# Side-chain swaps in a minibinder against a histidine kinase

The target was a histidine kinase from Acetobacteraceae, possibly a single domain of it: MTDTAASDFSAESIRNLLGRKRQEKEEERRLYEAKMKAERDKLRAAFMEREVQPEAIERVAAVVWKAIEAGDKEALLFRFPSDWLPDQGRSITNHESNWHAHLDGFAKRAYDYYERELEPRGFQLRVQILDWPGGMPGDVGFFIQWKHSEEL

The starting design was a helical minibinder of 82 residues: SPERKERRRSELLRLLQLIVTFIFFFNGDDPFILSRLSFAIENFPENSGEFEKAIEEIPNPELRARFQKLYQKALEEYRRSQ

Structure prediction before any mutation:
Amino acid sequence: MTDTAASDFSAESIRNLLGRKRQEKEEERRLYEAKMKAERDKLRAAFMEREVQPEAIERVAAVVWKAIEAGDKEALLFRFPSDWLPDQGRSITNHESNWHAHLDGFAKRAYDYYERELEPRGFQLRVQILDWPGGMPGDVGFFIQWKHSEEL
Amino acid sequence: SPERKERRRSELLRLLQLIVTFIFFFNGDDPFILSRLSFAIENFPENSGEFEKAIEEIPNPELRARFQKLYQKALEEYRRSQ
């Protein structure tokens, strides 16, 4: 047995090893977070640019009928991060009467579609914050409703 | 850790929900869908069952079949790269 083997086993060498392992885990976490952010940014760009398509009415109908089969009285159409809105969803959180004026991107176009195509058919729209990760507003959800006449 | 695994599963499900949300109203953008599915498969390979469940829950049959086709294509490409 050489002195090298004994000197390699020390509290200092253990602290150095643990420090390297800690740095490696932190770098892995940062790389993962960067990849997830980049992916979300691509989805945000699509949210800002994409239009409501002609097939929307058929896709809404499919959502509604599936919810009816499940016995529900409303259905989630879609959800998106609140921080994609210019007010970060504050007007929705605070139940402000002008909340729809703060919509942007696809959410604004979906609201306009609702007013034009779904509201005249007797549907209602409910918009709310769905979750609160870390105490902060998370996603906004758009729900289509077909309230019974007794509920109106 | 269990908490880390659940957080990553939750992040995957939110990513899939966002993808389905945008495809709900999109038309003819298969390359965009394929890229998002490839990203999900590459970065969450242990959660492939969650992808299949999310796709099966798409109410519109045409859109569901389209996602199923693109998912299988992305999965085959991932397997070839291994």
């Amino acid at each position: 047995m050489t002195d090298t083997a004994a000197s390699d086993f020390s509290a200092e060498s253990i602290r150095n090893l643990l420090g390297r392992k800690r740095q490696e885990k932190e770098e892995e976490r940062r790389l993962y977070e960067a990849k997830m952010k980049a992916e979300r940014d691509k989805l945000r760009a699509a949210f800002m640019e994409r239009e409501v398509q002609p097939e929307a009415i058929e896709r809404v109908a499919a959502v509604v009928w599936k919810a009816i089969e499940a016995g529900d009285k409303e259905a989630l159409l879609f959800r998106f991060p609140s921080d994609w809105l210019p007010d970060q969803g504050r007007s929705i959180t605070n139940h402000e009467s002008n909340w729809h004026a703060h919509l942007d991107g696809f959410a604004k176009r979906a609201y306009d579609y609702y007013e034009r195509e779904l509201e005249p058919r007797g549907f209602q729209l409910r918009v709310q914050i769905l979750d609160w990760p870390g105490g902060m507003p998370g996603d906004v959800g758009f729900f289509i409703q077909w309230k019974h006449s007794e509920e109106l | 850790s269990p908490e880390r695994k659940e957080r990553r599963r939750s992040e995957l499900l939110r990513l899939l929900q966002l993808i389905v949300t945008f495809i709900f109203f999109f038309n003819g953008d298969d390359p965009f869908i394929l890229s998002r599915l490839s990203f999900a498969i590459e970065n969450f390979p242990e959660n492939s069952g969650e992808f299949e469940k999310a796709i099966e829950e798409i109410p519109n049959p045409e859109l569901r079949a389209r996602f199923q086709k693109l998912y299988q294509k992305a999965l085959e490409e991932y397997r070839r790269s291994q």

All structures and binding effects described here came from computation rather than measurement.

In the starting model, the binder's first helix lay across a largely nonpolar surface that included the target's Leu43, Phe47, Phe78, Trp84 and Phe106. The target's Asp131, Asp139, Arg50 and Arg59 bordered this patch. The binder's second helix followed the target helix carrying Lys35, Met36 and Glu39, while a later binder loop met the target's Ala62, Val63 and Lys66. Each trial made a single swap in the best design so far and was compared with that design.

## Trial 1: R36Q

R36Q ranked far lower than the starting design. Arg36, in the binder's second helix, had formed a salt bridge with the target's Glu39 and packed against Glu39 and Leu43, although it also lay near the like charge of Lys42. The glutamine variant could not be placed reliably on the target. Glutamine is shorter and neutral, so the loss of the charge pair was a plausible cause.

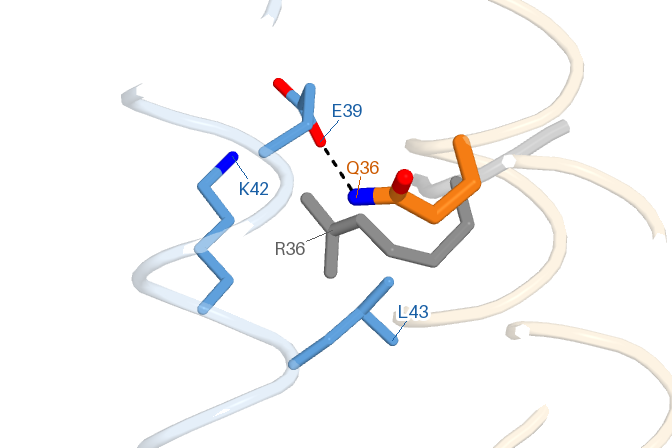
R36Q beside the target's Glu39, Lys42 and Leu43, with the old side chain gray, the new one orange and target residues blue. Only one of the repeated predictions is pictured each time, with dashes for its possible hydrogen bonds; some don't hold up in repeat predictions, and the text doesn't count them.

## Trial 2: E52D

E52D was computed to be favorable and was carried forward. Neither glutamate nor the shorter aspartate, in the binder's third helix, made lasting contact with the target. Elsewhere, the binder's Arg66 no longer sat near the like-charged target Arg59, but binder Phe22 lost its packing on target Trp84, and binder Phe25 lost a backbone hydrogen bond with target Gln53. These mixed changes did not explain the gain.

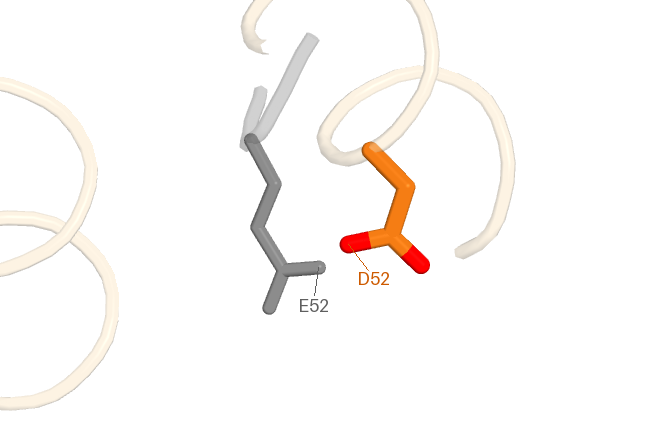
E52D, with no target residue near enough to be drawn.

## Trial 3: N60D

N60D ranked far below the best design so far, which now carried E52D. Asn60, in the loop before the binder's fourth helix, had only grazed the target's Ala62, and aspartate made no persistent contact. A new salt bridge even appeared between binder Arg4 and target Glu28. The swap added a negative charge with little change in shape, but the contacts left the large penalty unexplained.

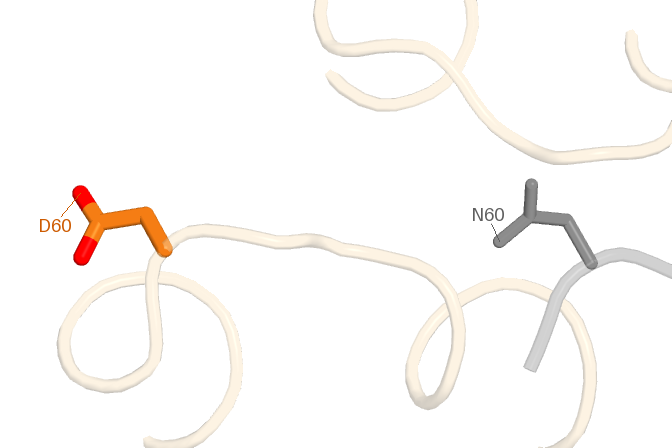
N60D, with the old binder laid onto the new pose and no target residue within drawing range.

## Trial 4: R14K

R14K was computed to be strongly unfavorable. From the binder's first helix, Arg14 had made salt bridges with the target's Asp131 and Asp139. Lysine kept the bridge to Asp131 but merely packed against Asp139. Farther away, binder Glu11 lost its hold on target Tyr32, and binder Asp29 lost its bridge to target Arg50. Arginine's broad guanidinium group may have suited the acidic patch better than lysine's compact amine, since positive charge alone was not enough.

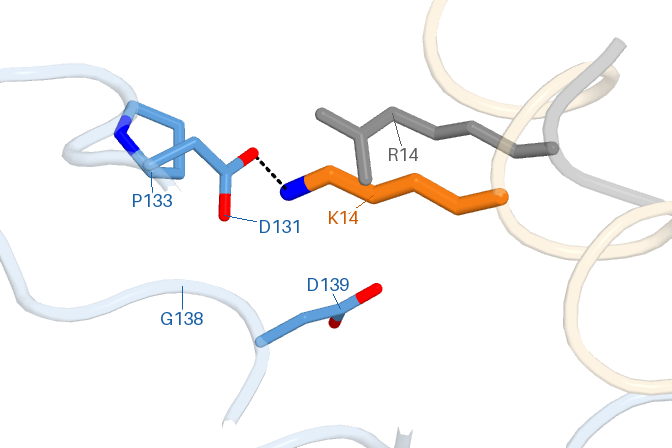
R14K near the target's Asp131, Pro133 and Asp139.

## Trial 5: F26D

F26D left the ranking about where it was and was not kept. Phe26, in the loop after the binder's first helix, had packed against the target's Arg50 and Phe106. Aspartate replaced that packing with a salt bridge to Arg50. An arginine can accept either a ring along its side chain or a carboxylate at its tip, and here the two seemed roughly interchangeable.

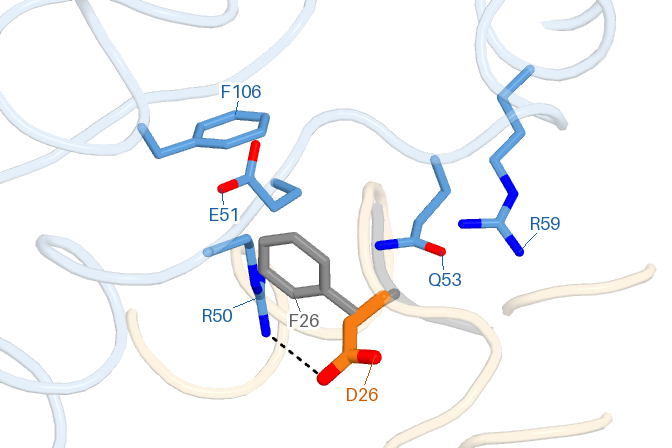
F26D with the target's Arg50, Gln53 and Phe106.

## Trial 6: F26Y

F26Y ranked about level with the best design so far, so phenylalanine stayed. Tyrosine, which adds a hydroxyl to the ring, rested on the target's Gln53 in place of Arg50 and Phe106. Elsewhere, binder Phe24 gained packing on target Leu77, while binder Arg14 lost its bridge to target Asp131. The loop position appeared able to change partners at little net cost.

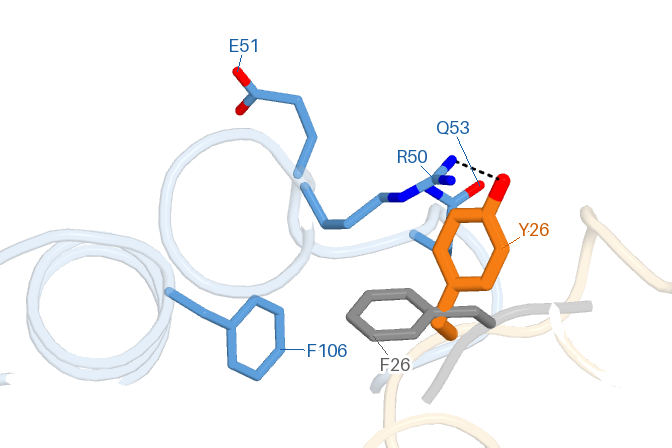
F26Y among the target's Arg50, Glu51, Gln53 and Phe106.

## Trial 7: L18N

With L18N, the design ranked much lower. Leu18, in the binder's first helix, had nestled against the target's Leu43, Phe80 and Trp84. Asparagine only brushed the target's Arg79, Phe80, Pro81 and Asp139, and new packing by the binder's Phe22, Phe25 and Phe26 did not make up the difference. A polar amide was probably a poor occupant for this hydrophobic patch, where it would give up water without finding good hydrogen-bond partners.

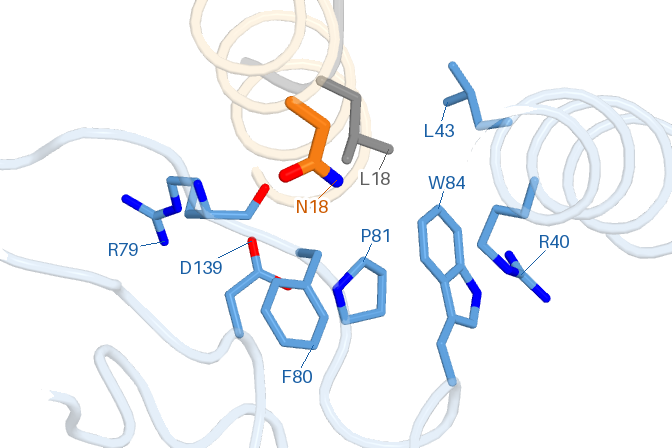
L18N with the target's Leu43, Phe80, Pro81 and Trp84.

## Trial 8: F44H

F44H was computed to be highly unfavorable. Phe44, in the loop after the binder's second helix, had rested on the target's Met36. With histidine there, no dependable binding arrangement emerged. Methionine's flexible, sulfur-containing side chain packs well against a nonpolar ring, and the smaller, more polar imidazole may have been a poor substitute.

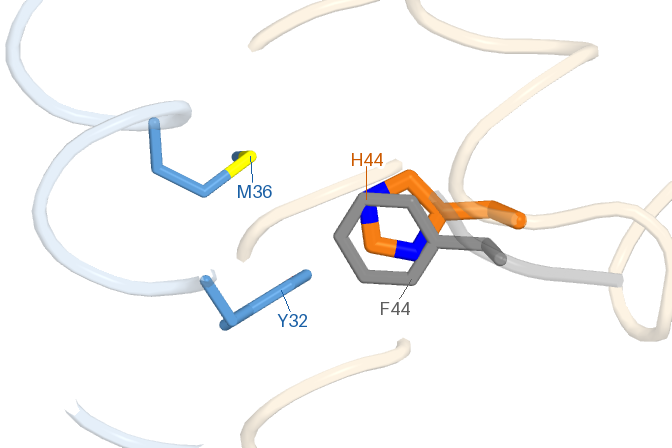
F44H beside the target's Tyr32 and Met36.

## Trial 9: P59F

P59F ranked far lower. The binder's Pro59, in the loop between its third and fourth helices, had packed against the target's Lys66, whereas the larger phenylalanine found no stable partner. The bridge from binder Asp29 to target Arg50 also disappeared, as did the packing of binder Phe39 on target Lys35. Proline restricts the backbone, so the swap may have removed both a compact contact and the loop shape that presented it.

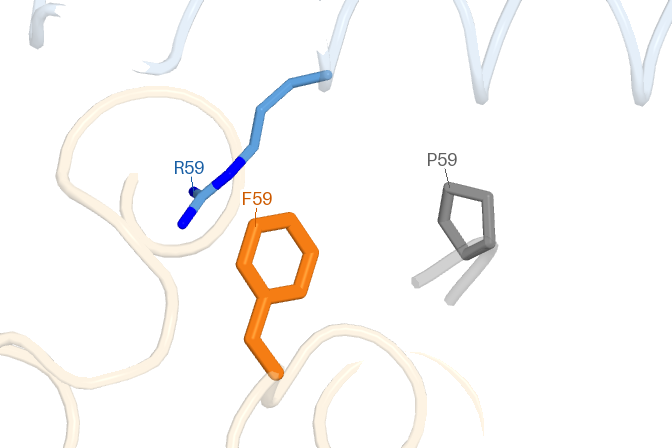
P59F near the target's Arg59, with the old binder laid onto the new pose.

## Trial 10: F24R

F24R ranked higher and joined E52D in the best design so far. Phe24, near the end of the binder's first helix, had packed on the target's Arg59 and Val63. Arginine kept the Val63 contact and donated a hydrogen bond to the backbone of target Leu77, while its own backbone hydrogen-bonded to target Arg59. The likely advantage was that arginine combined a nonpolar stem for packing with a polar tip able to reach the backbone of a target strand.

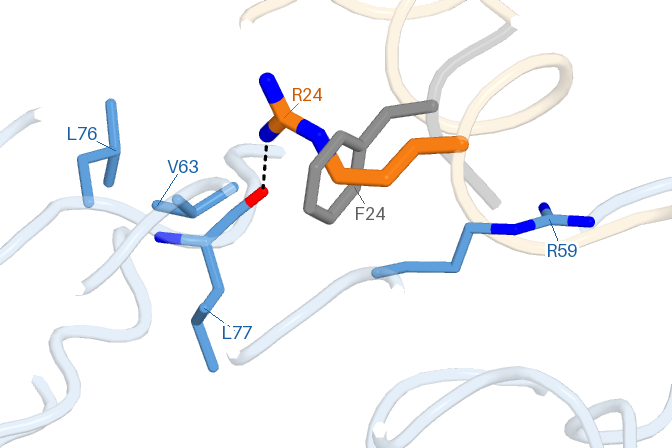
F24R with the target's Arg59, Val63, Leu76 and Leu77.

## Trial 11: F26G

F26G made no clear difference to the ranking and was set aside. In the design carrying E52D+F24R, the binder's Phe26 had packed on the target's Arg50, Glu51 and Phe106. Glycine, with no side chain, just skimmed the target's Gln53, Glu55 and Ala56. Other contacts shifted both ways: binder Arg8 gained a bridge to target Glu28, and binder Arg24 lost its backbone bond to target Arg59. The ring was apparently dispensable, perhaps because such adjustments offset its loss.

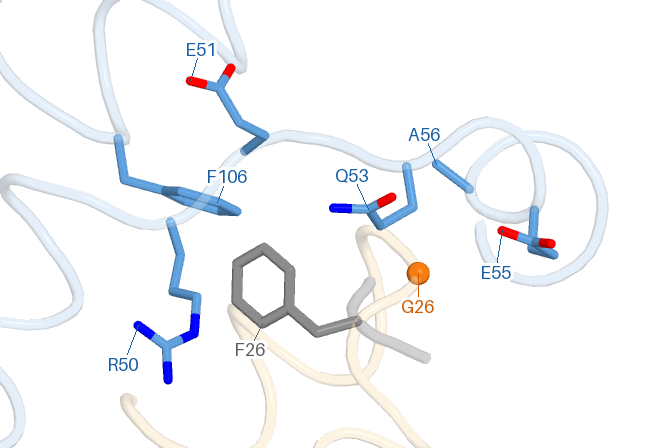
F26G amid the target's Arg50, Glu51, Gln53, Glu55, Ala56 and Phe106.

## Trial 12: R36H

R36H was computed to carry a large penalty. Histidine preserved the packing that the binder's Arg36 had made on the target's Glu39, Lys42 and Leu43, and it removed the like-charge pairing with Lys42. However, the salt bridge to Glu39 became an ordinary hydrogen bond. Histidine and glutamine are both shorter than arginine and largely or wholly neutral, so their results together suggested a need for a long, positive side chain here.

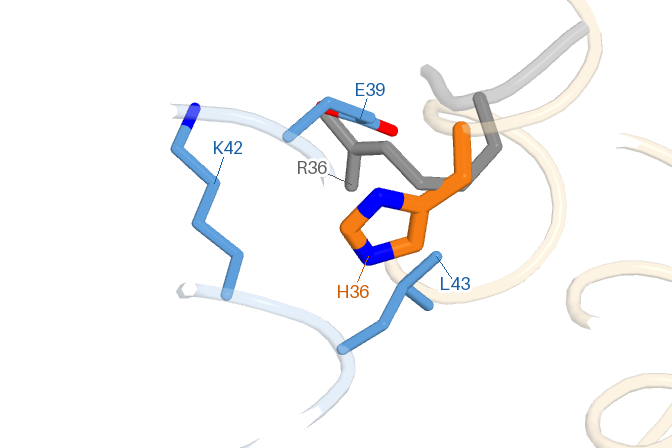
R36H against the target's Glu39, Lys42 and Leu43.

## Trial 13: P59Y

P59Y put the design far lower in the ranking. The binder's Pro59 had by now been packing against the target's Ala62, Val63 and Lys66, and the tyrosine variant gave no trustworthy model of the complex. Both aromatic replacements had therefore fared badly, consistent with a preference for a small, rigid residue against this target helix.

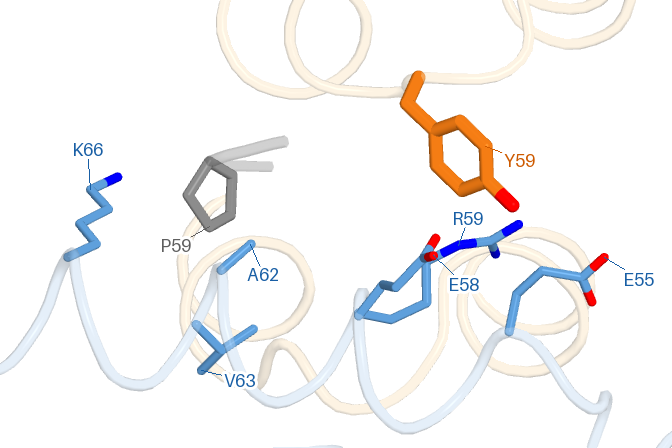
P59Y near the target's Ala62, Val63 and Lys66, with the variant laid onto the earlier design's pose.

## Trial 14: F26Y

F26Y, this time in the presence of F24R, was computed to be unfavorable. Tyrosine retained phenylalanine's packing on the target's Arg50, Glu51 and Phe106, and its backbone added a hydrogen bond to target Arg59. Nothing in those contacts accounted for the decline. The same swap had been neutral earlier, suggesting that its effect depended on the surrounding binder sequence.

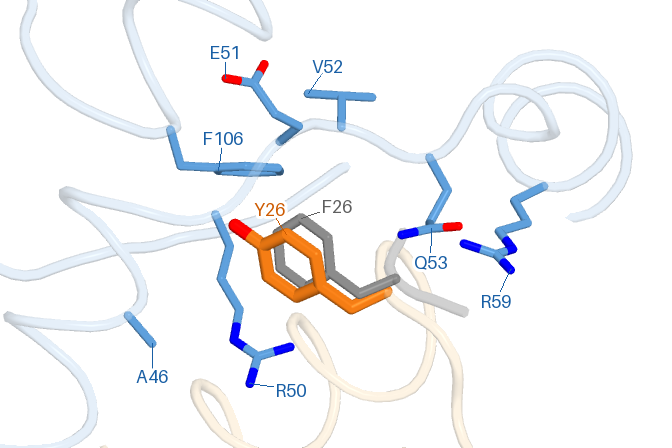
F26Y with the target's Arg50, Glu51, Arg59 and Phe106.

## Trial 15: F44Y

F44Y ranked far beneath the best design so far. The binder's Phe44 had packed on the target's Met36, but tyrosine left that partner and made only glancing contact with target Tyr32. The neighboring binder Asn43 also lost its hydrogen bond to target Lys35. Taken with the histidine result, this suggested that the site wanted a wholly nonpolar ring.

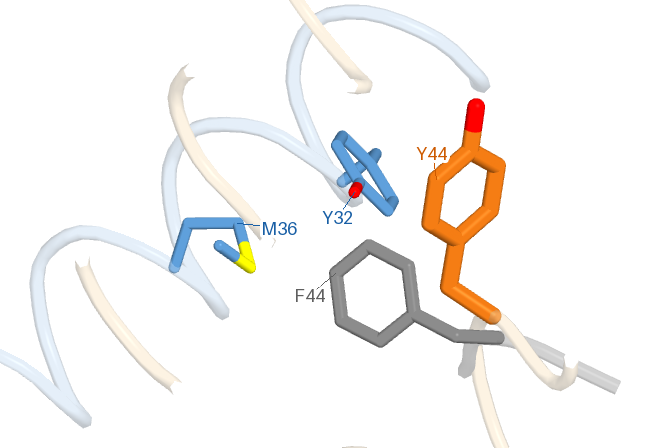
F44Y next to the target's Tyr32 and Met36.

## Trial 16: F39T

The computed effect of F39T was severely unfavorable. Phe39, in the binder's second helix, had spread across the target's Lys35, Met36 and Glu39, where even the charged residues offer nonpolar stems for packing. The threonine variant had no well-defined position on the target. Its small, branched side chain probably could not cover that surface, and it is also less suited to a helix.

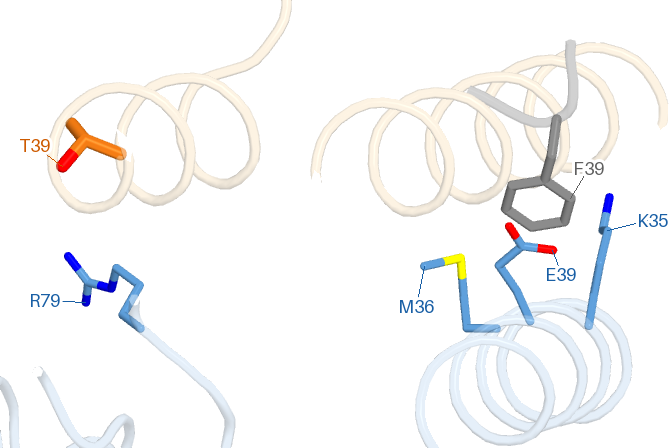
F39T by the target's Lys35, Met36 and Glu39, with the variant laid onto the earlier design's pose.

## Trial 17: N43Q

N43Q ranked lower. Asn43, at the end of the binder's second helix, had both packed against and hydrogen-bonded to the target's Lys35. Glutamine lay on target Tyr32 instead, and binder Phe44 lost its contact with target Met36, though the binder's Phe25 and Phe26 made new contacts elsewhere. The extra methylene may have carried the amide past its partner and unsettled the adjacent ring.

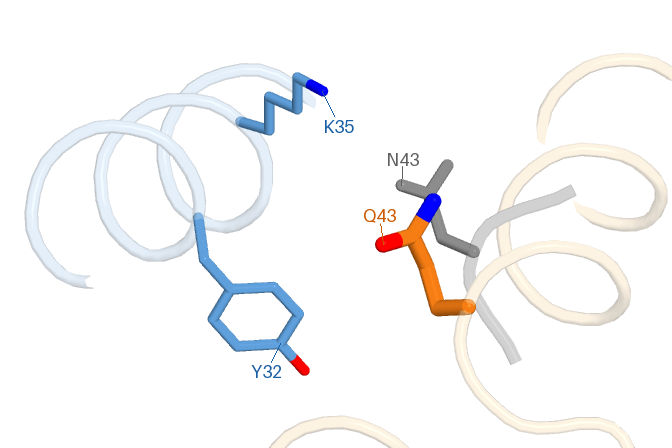
N43Q with the target's Tyr32 and Lys35.

## Trial 18: F22L

F22L was computed to be very unfavorable. From the binder's first helix, Phe22 had packed against the target's Leu43, Ala46 and Phe47. With leucine, the binder's placement became uncertain. Because leucine is also hydrophobic, the result pointed to a need for the ring's size and flat shape, and perhaps its aromatic contact with the target's Phe47.

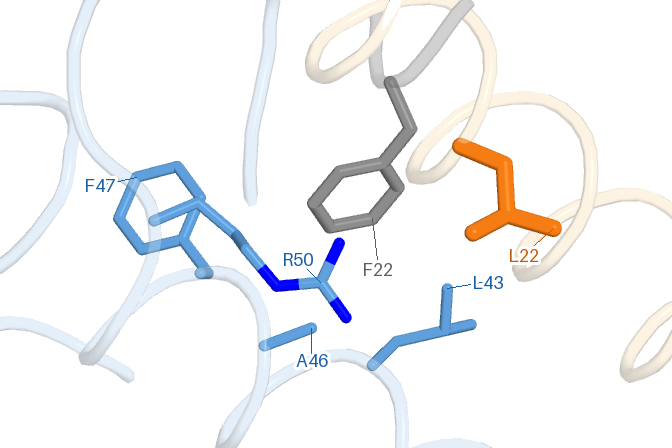
F22L near the target's Leu43, Ala46, Phe47 and Arg50, with the variant laid onto the earlier design's pose.

## Trial 19: N60Q

N60Q ranked higher and was kept. Where the binder's Asn60 had scarcely reached the target's Ala62, glutamine packed against it. The extra methylene that accompanied a loss at position 43 seemed here to close a gap. Glutamine also kept the position neutral, unlike the aspartate tried earlier.

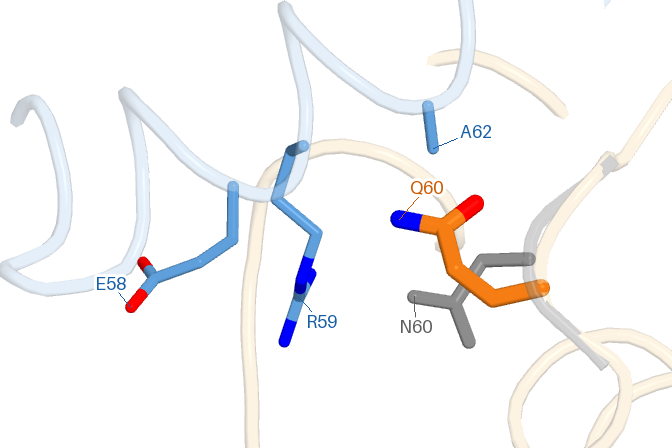
N60Q beside the target's Glu58, Arg59 and Ala62.

## The resulting design

The best design overall carried F24R+E52D+N60Q: SPERKERRRSELLRLLQLIVTFIRFFNGDDPFILSRLSFAIENFPENSGEFDKAIEEIPQPELRARFQKLYQKALEEYRRSQ

It ranked far higher than the starting design, and its interface was predicted with confidence. In this model, the binder's Arg24 hydrogen-bonded to the backbone of the target's Leu76 and Leu77, and binder Gln60 rested on target Ala62.

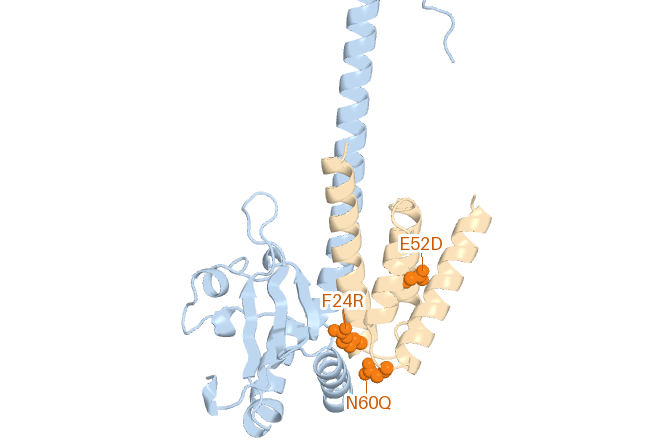
The whole final complex, with the target pale blue, the binder pale orange and the side chains that differ from the start as orange spheres.

## What this target wants from a binder

The predictions favored a hydrophobic center, with binder Leu18 against the target's Leu43, Phe80 and Trp84, and binder Phe22 against the target's Leu43, Ala46 and Phe47. They also favored the binder's Phe39 and Phe44 around target Met36. Smaller or more polar replacements at these positions all ranked far lower. The binder's Phe25 and Phe32 added packing in the models but were never varied.

Around that center, the predictions favored arginine at binder position 14 for the target's acidic patch at Asp131, at position 36 for target Glu39, and at position 24 for the backbone near target Leu77. Amide length mattered: asparagine suited binder position 43 opposite target Lys35, whereas glutamine suited position 60 opposite target Ala62, next to a compact binder Pro59. Aspartate was preferred at binder position 52 for reasons the contacts did not reveal. Binder position 26 accepted aspartate or glycine without benefit, and tyrosine there was at best neutral.

The predictions weighed against aromatic bulk at binder position 59, a negative charge at 60, and shorter neutral residues at 36. They also discouraged seemingly conservative swaps at the main contacts, since R14K, F22L and F44Y each brought a large computed loss.